Interviewer: Our starting design is a nanobody against an ATPase from Gammaproteobacteria.

The target, possibly a single domain, reads: MHNYTVKYLFNGEPRTHSFELSQARLPVHEAAMHLLQLHLGDAENSLVMPTADSTPEEILEQAERVGLTRIEVVGLAG

The nanobody reads: DVQLVESGGGVVQPGGSLRLSCVASGYTGSILWMGWYRQAPGKEREKVAHITDDGGTAYADSAKGRFTISRDESKNTVYLQMNSLRPEDTAAYYCRAYFPDDFRFYWGQGTLVTVSS

The two are predicted to dock like this:
Amino acid sequence: MHNYTVKYLFNGEPRTHSFELSQARLPVHEAAMHLLQLHLGDAENSLVMPTADSTPEEILEQAERVGLTRIEVVGLAG
Amino acid sequence: DVQLVESGGGVVQPGGSLRLSCVASGYTGSILWMGWYRQAPGKEREKVAHITDDGGTAYADSAKGRFTISRDESKNTVYLQMNSLRPEDTAAYYCRAYFPDDFRFYWGQGTLVTVSS
Repeated sequence: MHNYTVKYLFNGEPRTHSFELSQARLPVHEAAMHLLQLHLGDAENSLVMPTADSTPEEILEQAERVGLTRIEVVGLAG
Repeated sequence: DVQLVESGGGVVQPGGSLRLSCVASGYTGSILWMGWYRQAPGKEREKVAHITDDGGTAYADSAKGRFTISRDESKNTVYLQMNSLRPEDTAAYYCRAYFPDDFRFYWGQGTLVTVSS
């Protein structure tokens, strides 16, 4: 298991969230996907969410549209 | 395999209380998000409440003031305390949780709550 600290802005306010994941790295677009689910995931099958076919760029663009910006993955453990 | 197992449903009179539990198992990593949804016969499924891994909560308007979501210290179990139950609360109640390792939500199989005299 690996711990990733993700720093970001949500509507301009600094936020930090830690994820415990089994994968050995965390690309920024995957962190963005988790942040989207954290903030907007209560909507079942929302059309606002990226789909399984979304590209990394599309995921990041959607994150920006809902106010998730400056996403940085910090603290790769090991 | 990830499993979410609900319990605590039953038949109760109006004004009564029930506590639902949902236990998650078969996963790795963390659970980012856990919540309760309900579906009455012939109606669309609706959110009732959710809790995030950092302790934030949100409630549907129909639940505010009567229902409380909480989580066990181990974070694998979520509860829904339902007070002042009304006939319109009759529904199947489903647990839903997001697992970042899987990039997906899972649903429980549901527990039935019936509020009638």

How does it sit?

Designer: All structures and binding outcomes here are predictions, with no measured affinities behind them. Numbering is sequential along each chain, and residues are the nanobody's unless marked as the target's.

In CDR1, L32 rests against target H17, F19 and L38. In CDR2, D53 hydrogen-bonds to target H17. CDR3 gathers Y98, P100 and F103 around target H34, while D101 bonds to target S22. Framework residues Y37 and K47 join H50 around target loop residue D42.

Interviewer: What does D54H/A58S do?

Designer: It is predicted to strengthen binding and becomes the running best. In CDR2, H54 lies against target H17 as the aspartate did, and S58 brushes target D42. L32 and W33 also gain contacts with target Q37. Neither edit can be credited alone.

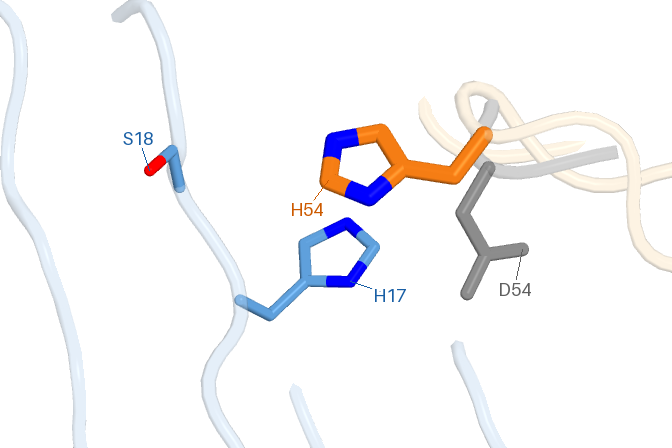
D54H is shown near target H17 and S18, with the old side chain gray, the new one orange and target residues blue. Dashes in these pictures mark polar contacts in a single prediction; the discussion ignores those that don't recur across predictions.

Interviewer: And W33L/F103L on top of that?

Designer: Predicted binding is greatly reduced. W33 hydrogen-bonds to target Q37, which leucine's side chain cannot do. L103 keeps target E30 but trades target H34 for M33 and A52. Losing either aromatic ring could be responsible.

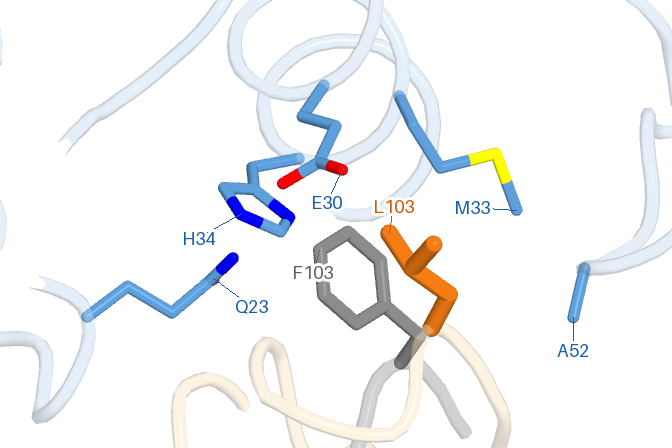
F103L is shown with target Q23, E30, M33, H34 and A52.

Interviewer: What about L32N/D53G?

Designer: That variant is far less likely to bind, by the model. It removes a hydrophobic side chain and the carboxylate that bonds to target H17. No reliable pose emerges, so its contacts are unknown.

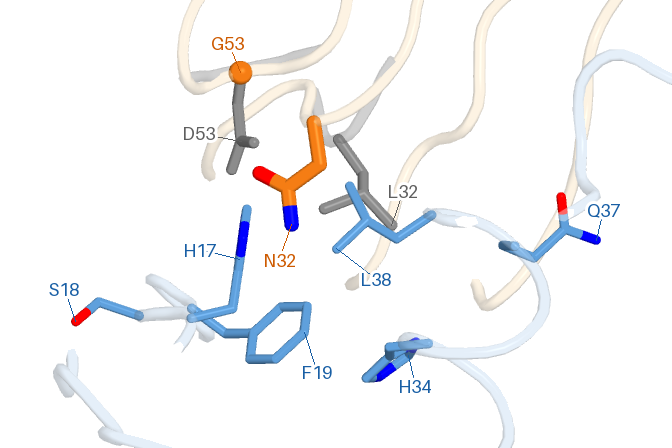
L32N/D53G is overlaid on the earlier pose, beside target H17, S18, F19, H34, Q37 and L38.

Interviewer: How does G29T/S30R fare in CDR1?

Designer: It is computed to be strongly unfavorable. R30 forms a salt bridge with target E20, replacing serine's bond to that residue's backbone, and T29 loses glycine's faint contacts. The loop may need small residues more than a charge pair.

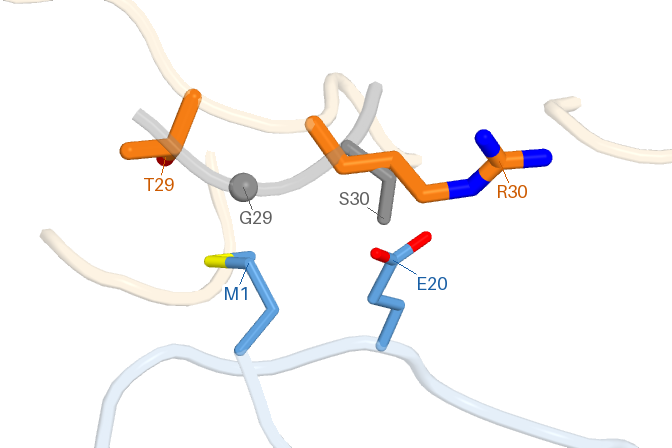
G29T/S30R appears with target M1 and E20.

Interviewer: What happens with D53N alone?

Designer: It is predicted to weaken binding sharply. Asparagine still bonds to target H17 and adds the backbone of target S18, though W33 loses a bond to target Q37. The contacts hardly explain such a drop; the negative charge may matter.

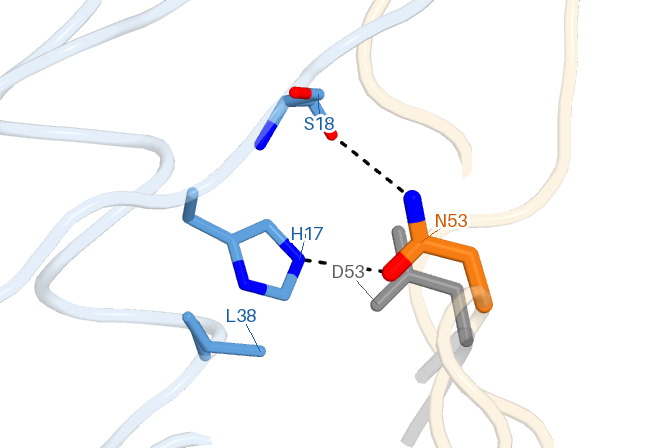
D53N is shown with target H17, S18 and L38.

Interviewer: And F105Q, in CDR3?

Designer: Predicted binding is improved, and the edit is carried forward. F105 has no lasting target contact in the running best, whereas glutamine lies against target Q37 and hydrogen-bonds to it and to the backbone of target G41. An amide seems to suit these polar partners, even though W33 gives up a bond to target Q37.

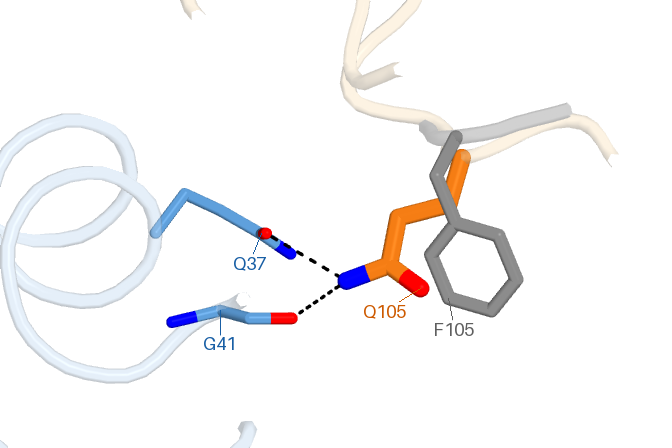
F105Q appears beside target Q37 and G41.

Interviewer: What if H54D restores the original aspartate?

Designer: It is predicted to be tolerated, with essentially no change, so the running best keeps H54. Aspartate still touches target H17 but lacks histidine's bond to the backbone of target S18. That bond looks dispensable, hinting that A58S mattered more in the earlier pair.

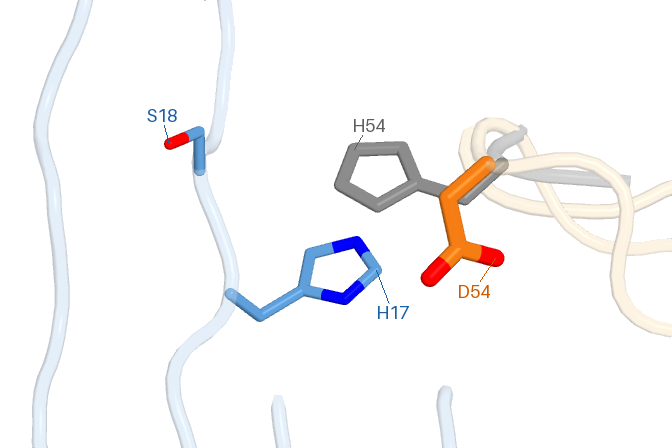
H54D is shown with target H17 and S18.

Interviewer: What does L32N do by itself?

Designer: It is predicted to be highly damaging. Leucine spans target F19, Q37 and L38, while asparagine keeps only the last, adding a bond to its backbone. This patch between strand and helix probably needs nonpolar cover.

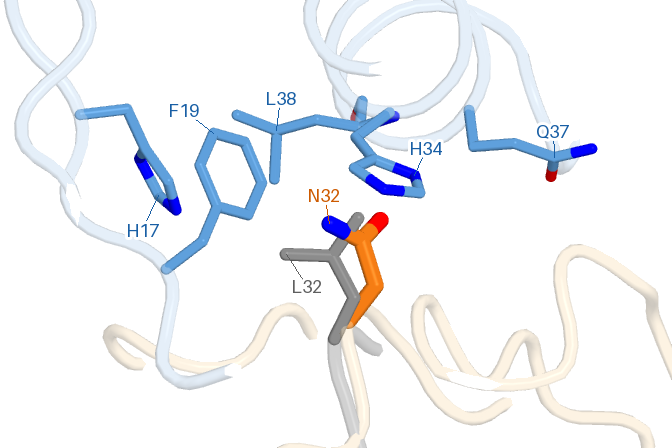
L32N is shown among target H17, F19, H34, Q37 and L38.

Interviewer: How about P100I/D101E?

Designer: Binding is predicted to weaken greatly. Isoleucine keeps proline's contacts with target L21 and H34 and adds target F19. The longer glutamate still bonds to target S22 but no longer nestles against it. Either edit might disturb the fit of CDR3.

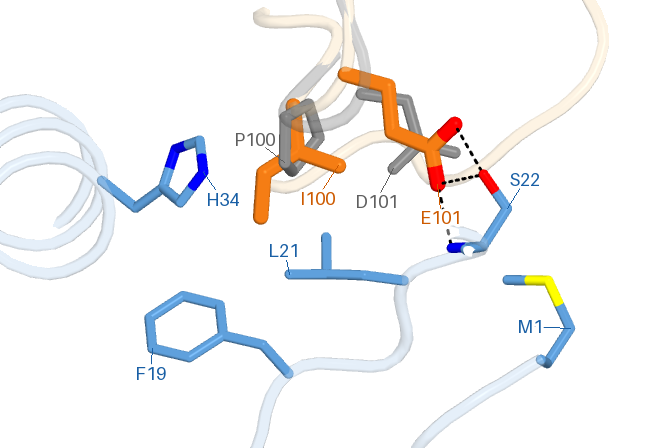
P100I/D101E appears with target M1, F19, L21, S22 and H34.

Interviewer: And L32W/W33N?

Designer: By the model, this variant is much less likely to bind. It cannot be placed with confidence. Tryptophan may crowd leucine's site, while asparagine removes the ring lying against target G41.

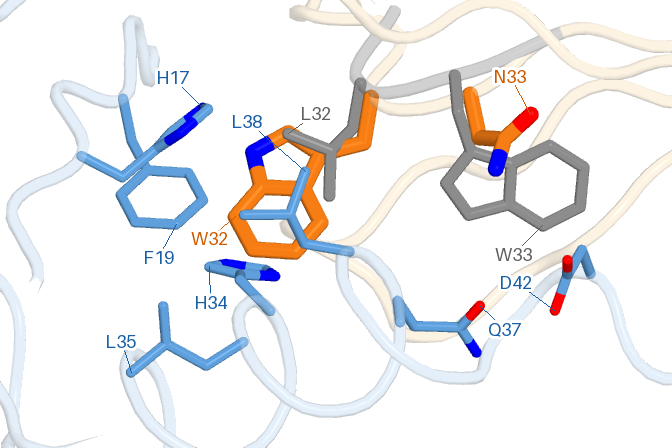
L32W/W33N is overlaid on the earlier pose, near target H17, F19, H34, L35, Q37, L38 and D42.

Interviewer: What comes of H54I/D101L?

Designer: The pair is computed to be very unfavorable. The pose shifts, with I54 meeting target L38 and H39 instead of target H17 and S18. L101 only grazes target S22, losing aspartate's hydrogen bonds. Both edits put hydrocarbon where polar groups were bonding, a plausible cost.

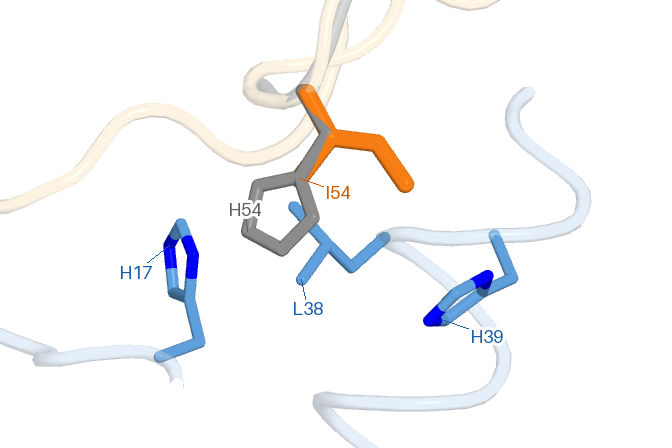
H54I is shown with target H17, L38 and H39, the old binder overlaid on the new pose.

Interviewer: What about P100Y alone?

Designer: Predicted binding is sharply reduced. Tyrosine adds target F19 to proline's contacts, but neighboring D101 loses its packing and backbone bond with target S22. Proline's compact, rigid ring may be what positions D101.

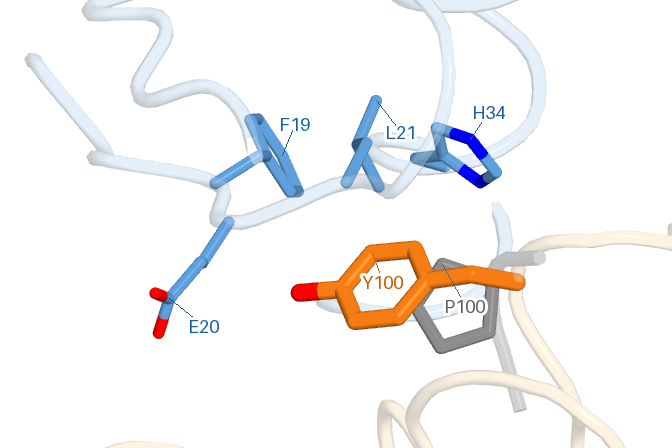
P100Y appears with target F19, E20, L21 and H34.

Interviewer: And S58L/P100L?

Designer: It is predicted to weaken binding. L58 skims target D42 as serine did, and L100 also reaches target F19. Elsewhere, contacts around target G41 and D42 are both gained and lost, leaving no clear cause.

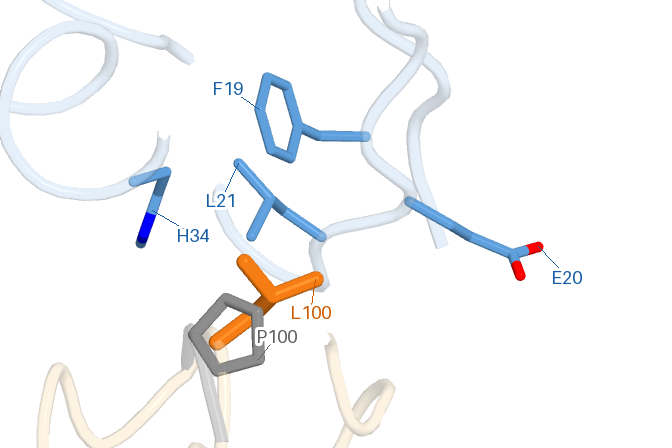
P100L is shown beside target F19, E20, L21 and H34.

Interviewer: How does G29A/P100I compare with the running best?

Designer: It is computed to be unfavorable. A29 only brushes target M1, like glycine, and I100 again adds target F19, so lost contacts don't explain it. Altered loop shape might. The drop is smaller than with P100I/D101E, suggesting D101E carries its own cost.

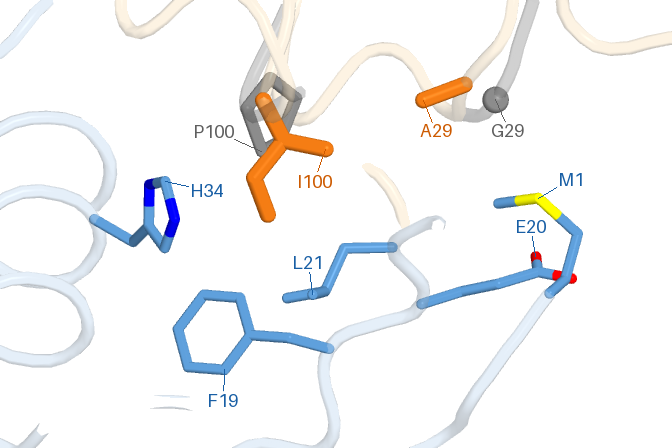
G29A/P100I appears with target M1, F19, E20, L21 and H34.

Interviewer: What does D53S/S58A do?

Designer: It is predicted to be severely damaging. S53 gives up the hydrogen bond to target H17, A58 loses its light touch on target D42, and R96 loses bonds to the backbone of target G41 and A43. This fits a need for D53, although the edits aren't separated.

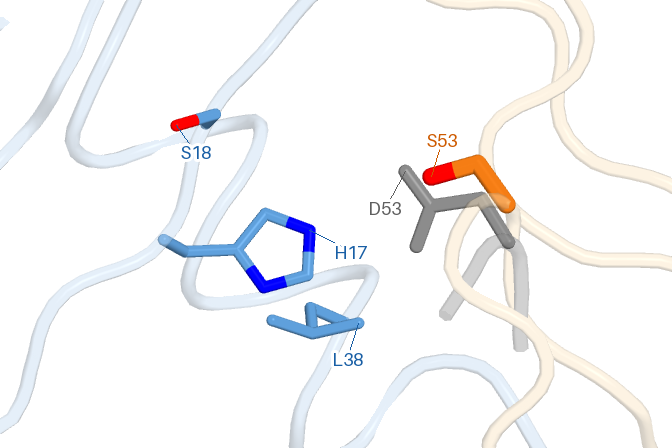
D53S is shown with target H17, S18 and L38.

Interviewer: And H50R/H54T, both in CDR2?

Designer: This is predicted to be advantageous, and both edits enter the running best. H50 simply rests against target D42; the longer, positive arginine adds a salt bridge there and bonds to the backbone of target L38. T54 scarcely reaches target H17 and loses the bond to target S18. Arginine's chemistry offers an explanation, but no variant isolates it.

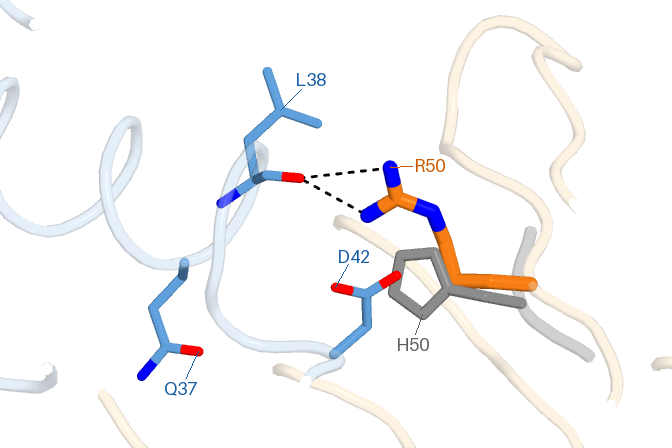
H50R appears with target Q37, L38 and D42.

Interviewer: What about R50S/Y98G?

Designer: The model makes this variant far less likely to bind, and gives no dependable pose. Serine cannot form the salt bridge to target D42, and glycine removes the tyrosine that bonds to target H34 and covers target Q37. Either loss could matter.

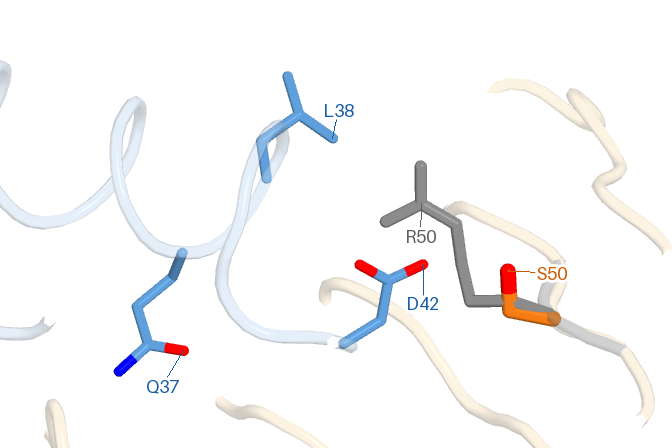
R50S is overlaid on the earlier pose, beside target Q37, L38 and D42.

Interviewer: How does G29W/R96Y fare?

Designer: Predicted binding is much reduced. W29 settles against target M1, but Y96 just grazes target D42, whereas arginine, at the base of CDR3, bonds to the backbone of target G41, D42 and A43. That loop probably suits arginine's several hydrogen-bond donors, though replacing G29 may also hurt.

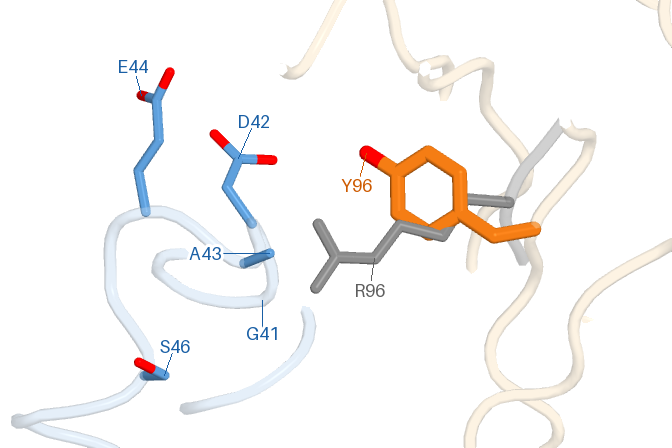
R96Y is shown with target G41, D42, A43, E44 and S46.

Interviewer: And T54K/P100D?

Designer: It is predicted to weaken binding. K54 gains a bond to the backbone of target S18, and D100 bonds to target S22 but leaves target H34. L32 also shifts from target H17, Q37 and L38 toward target L21 and H34. The new bonds apparently don't repay the disturbed packing.

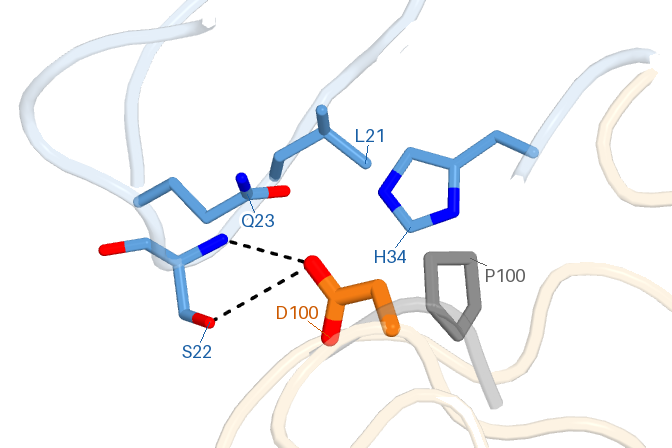
P100D appears with target L21, S22, Q23 and H34.

Interviewer: Which design comes out best overall?

Designer: The one carrying H50R/D54T/A58S/F105Q relative to the start. Its predicted binding is greatly improved, and its interface is modelled with confidence.

Its sequence is: DVQLVESGGGVVQPGGSLRLSCVASGYTGSILWMGWYRQAPGKEREKVARITDTGGTSYADSAKGRFTISRDESKNTVYLQMNSLRPEDTAAYYCRAYFPDDFRQYWGQGTLVTVSS

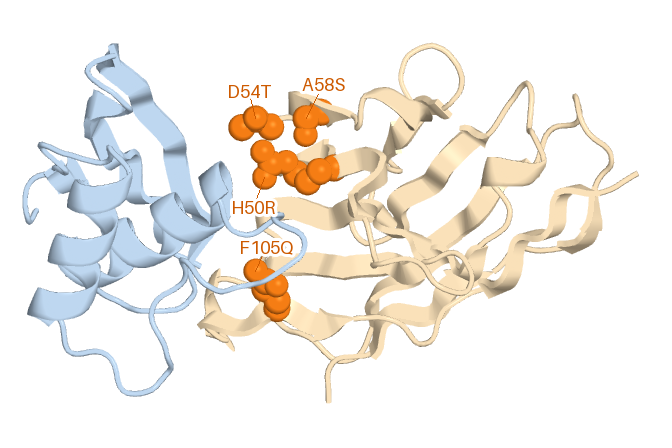
The final complex is shown with the target pale blue, the binder pale orange and side chains that differ from the start as orange spheres.

Interviewer: So what does this target want from a binder?

Designer: The predictions favor a snug hydrophobic center with well-matched polar groups around it. They favor leucine at 32 over target F19 and L38, and proline at 100 against target L21 and H34. Aromatic W33, Y98 and F103 line the target helix, though their support comes from paired edits.

Around that center, they favor aspartate at 53 for target H17 and glutamine at 105 for target Q37 and G41. Paired edits also point to aspartate at 101 for target S22, and to arginines at 50 and 96, perhaps with serine at 58, for the loop around target D42. Position 54 seems more permissive.

They disfavor making position 32 polar, neutralizing D53, replacing P100 and, less certainly, enlarging G29 or S30, even when the replacement offers an extra contact.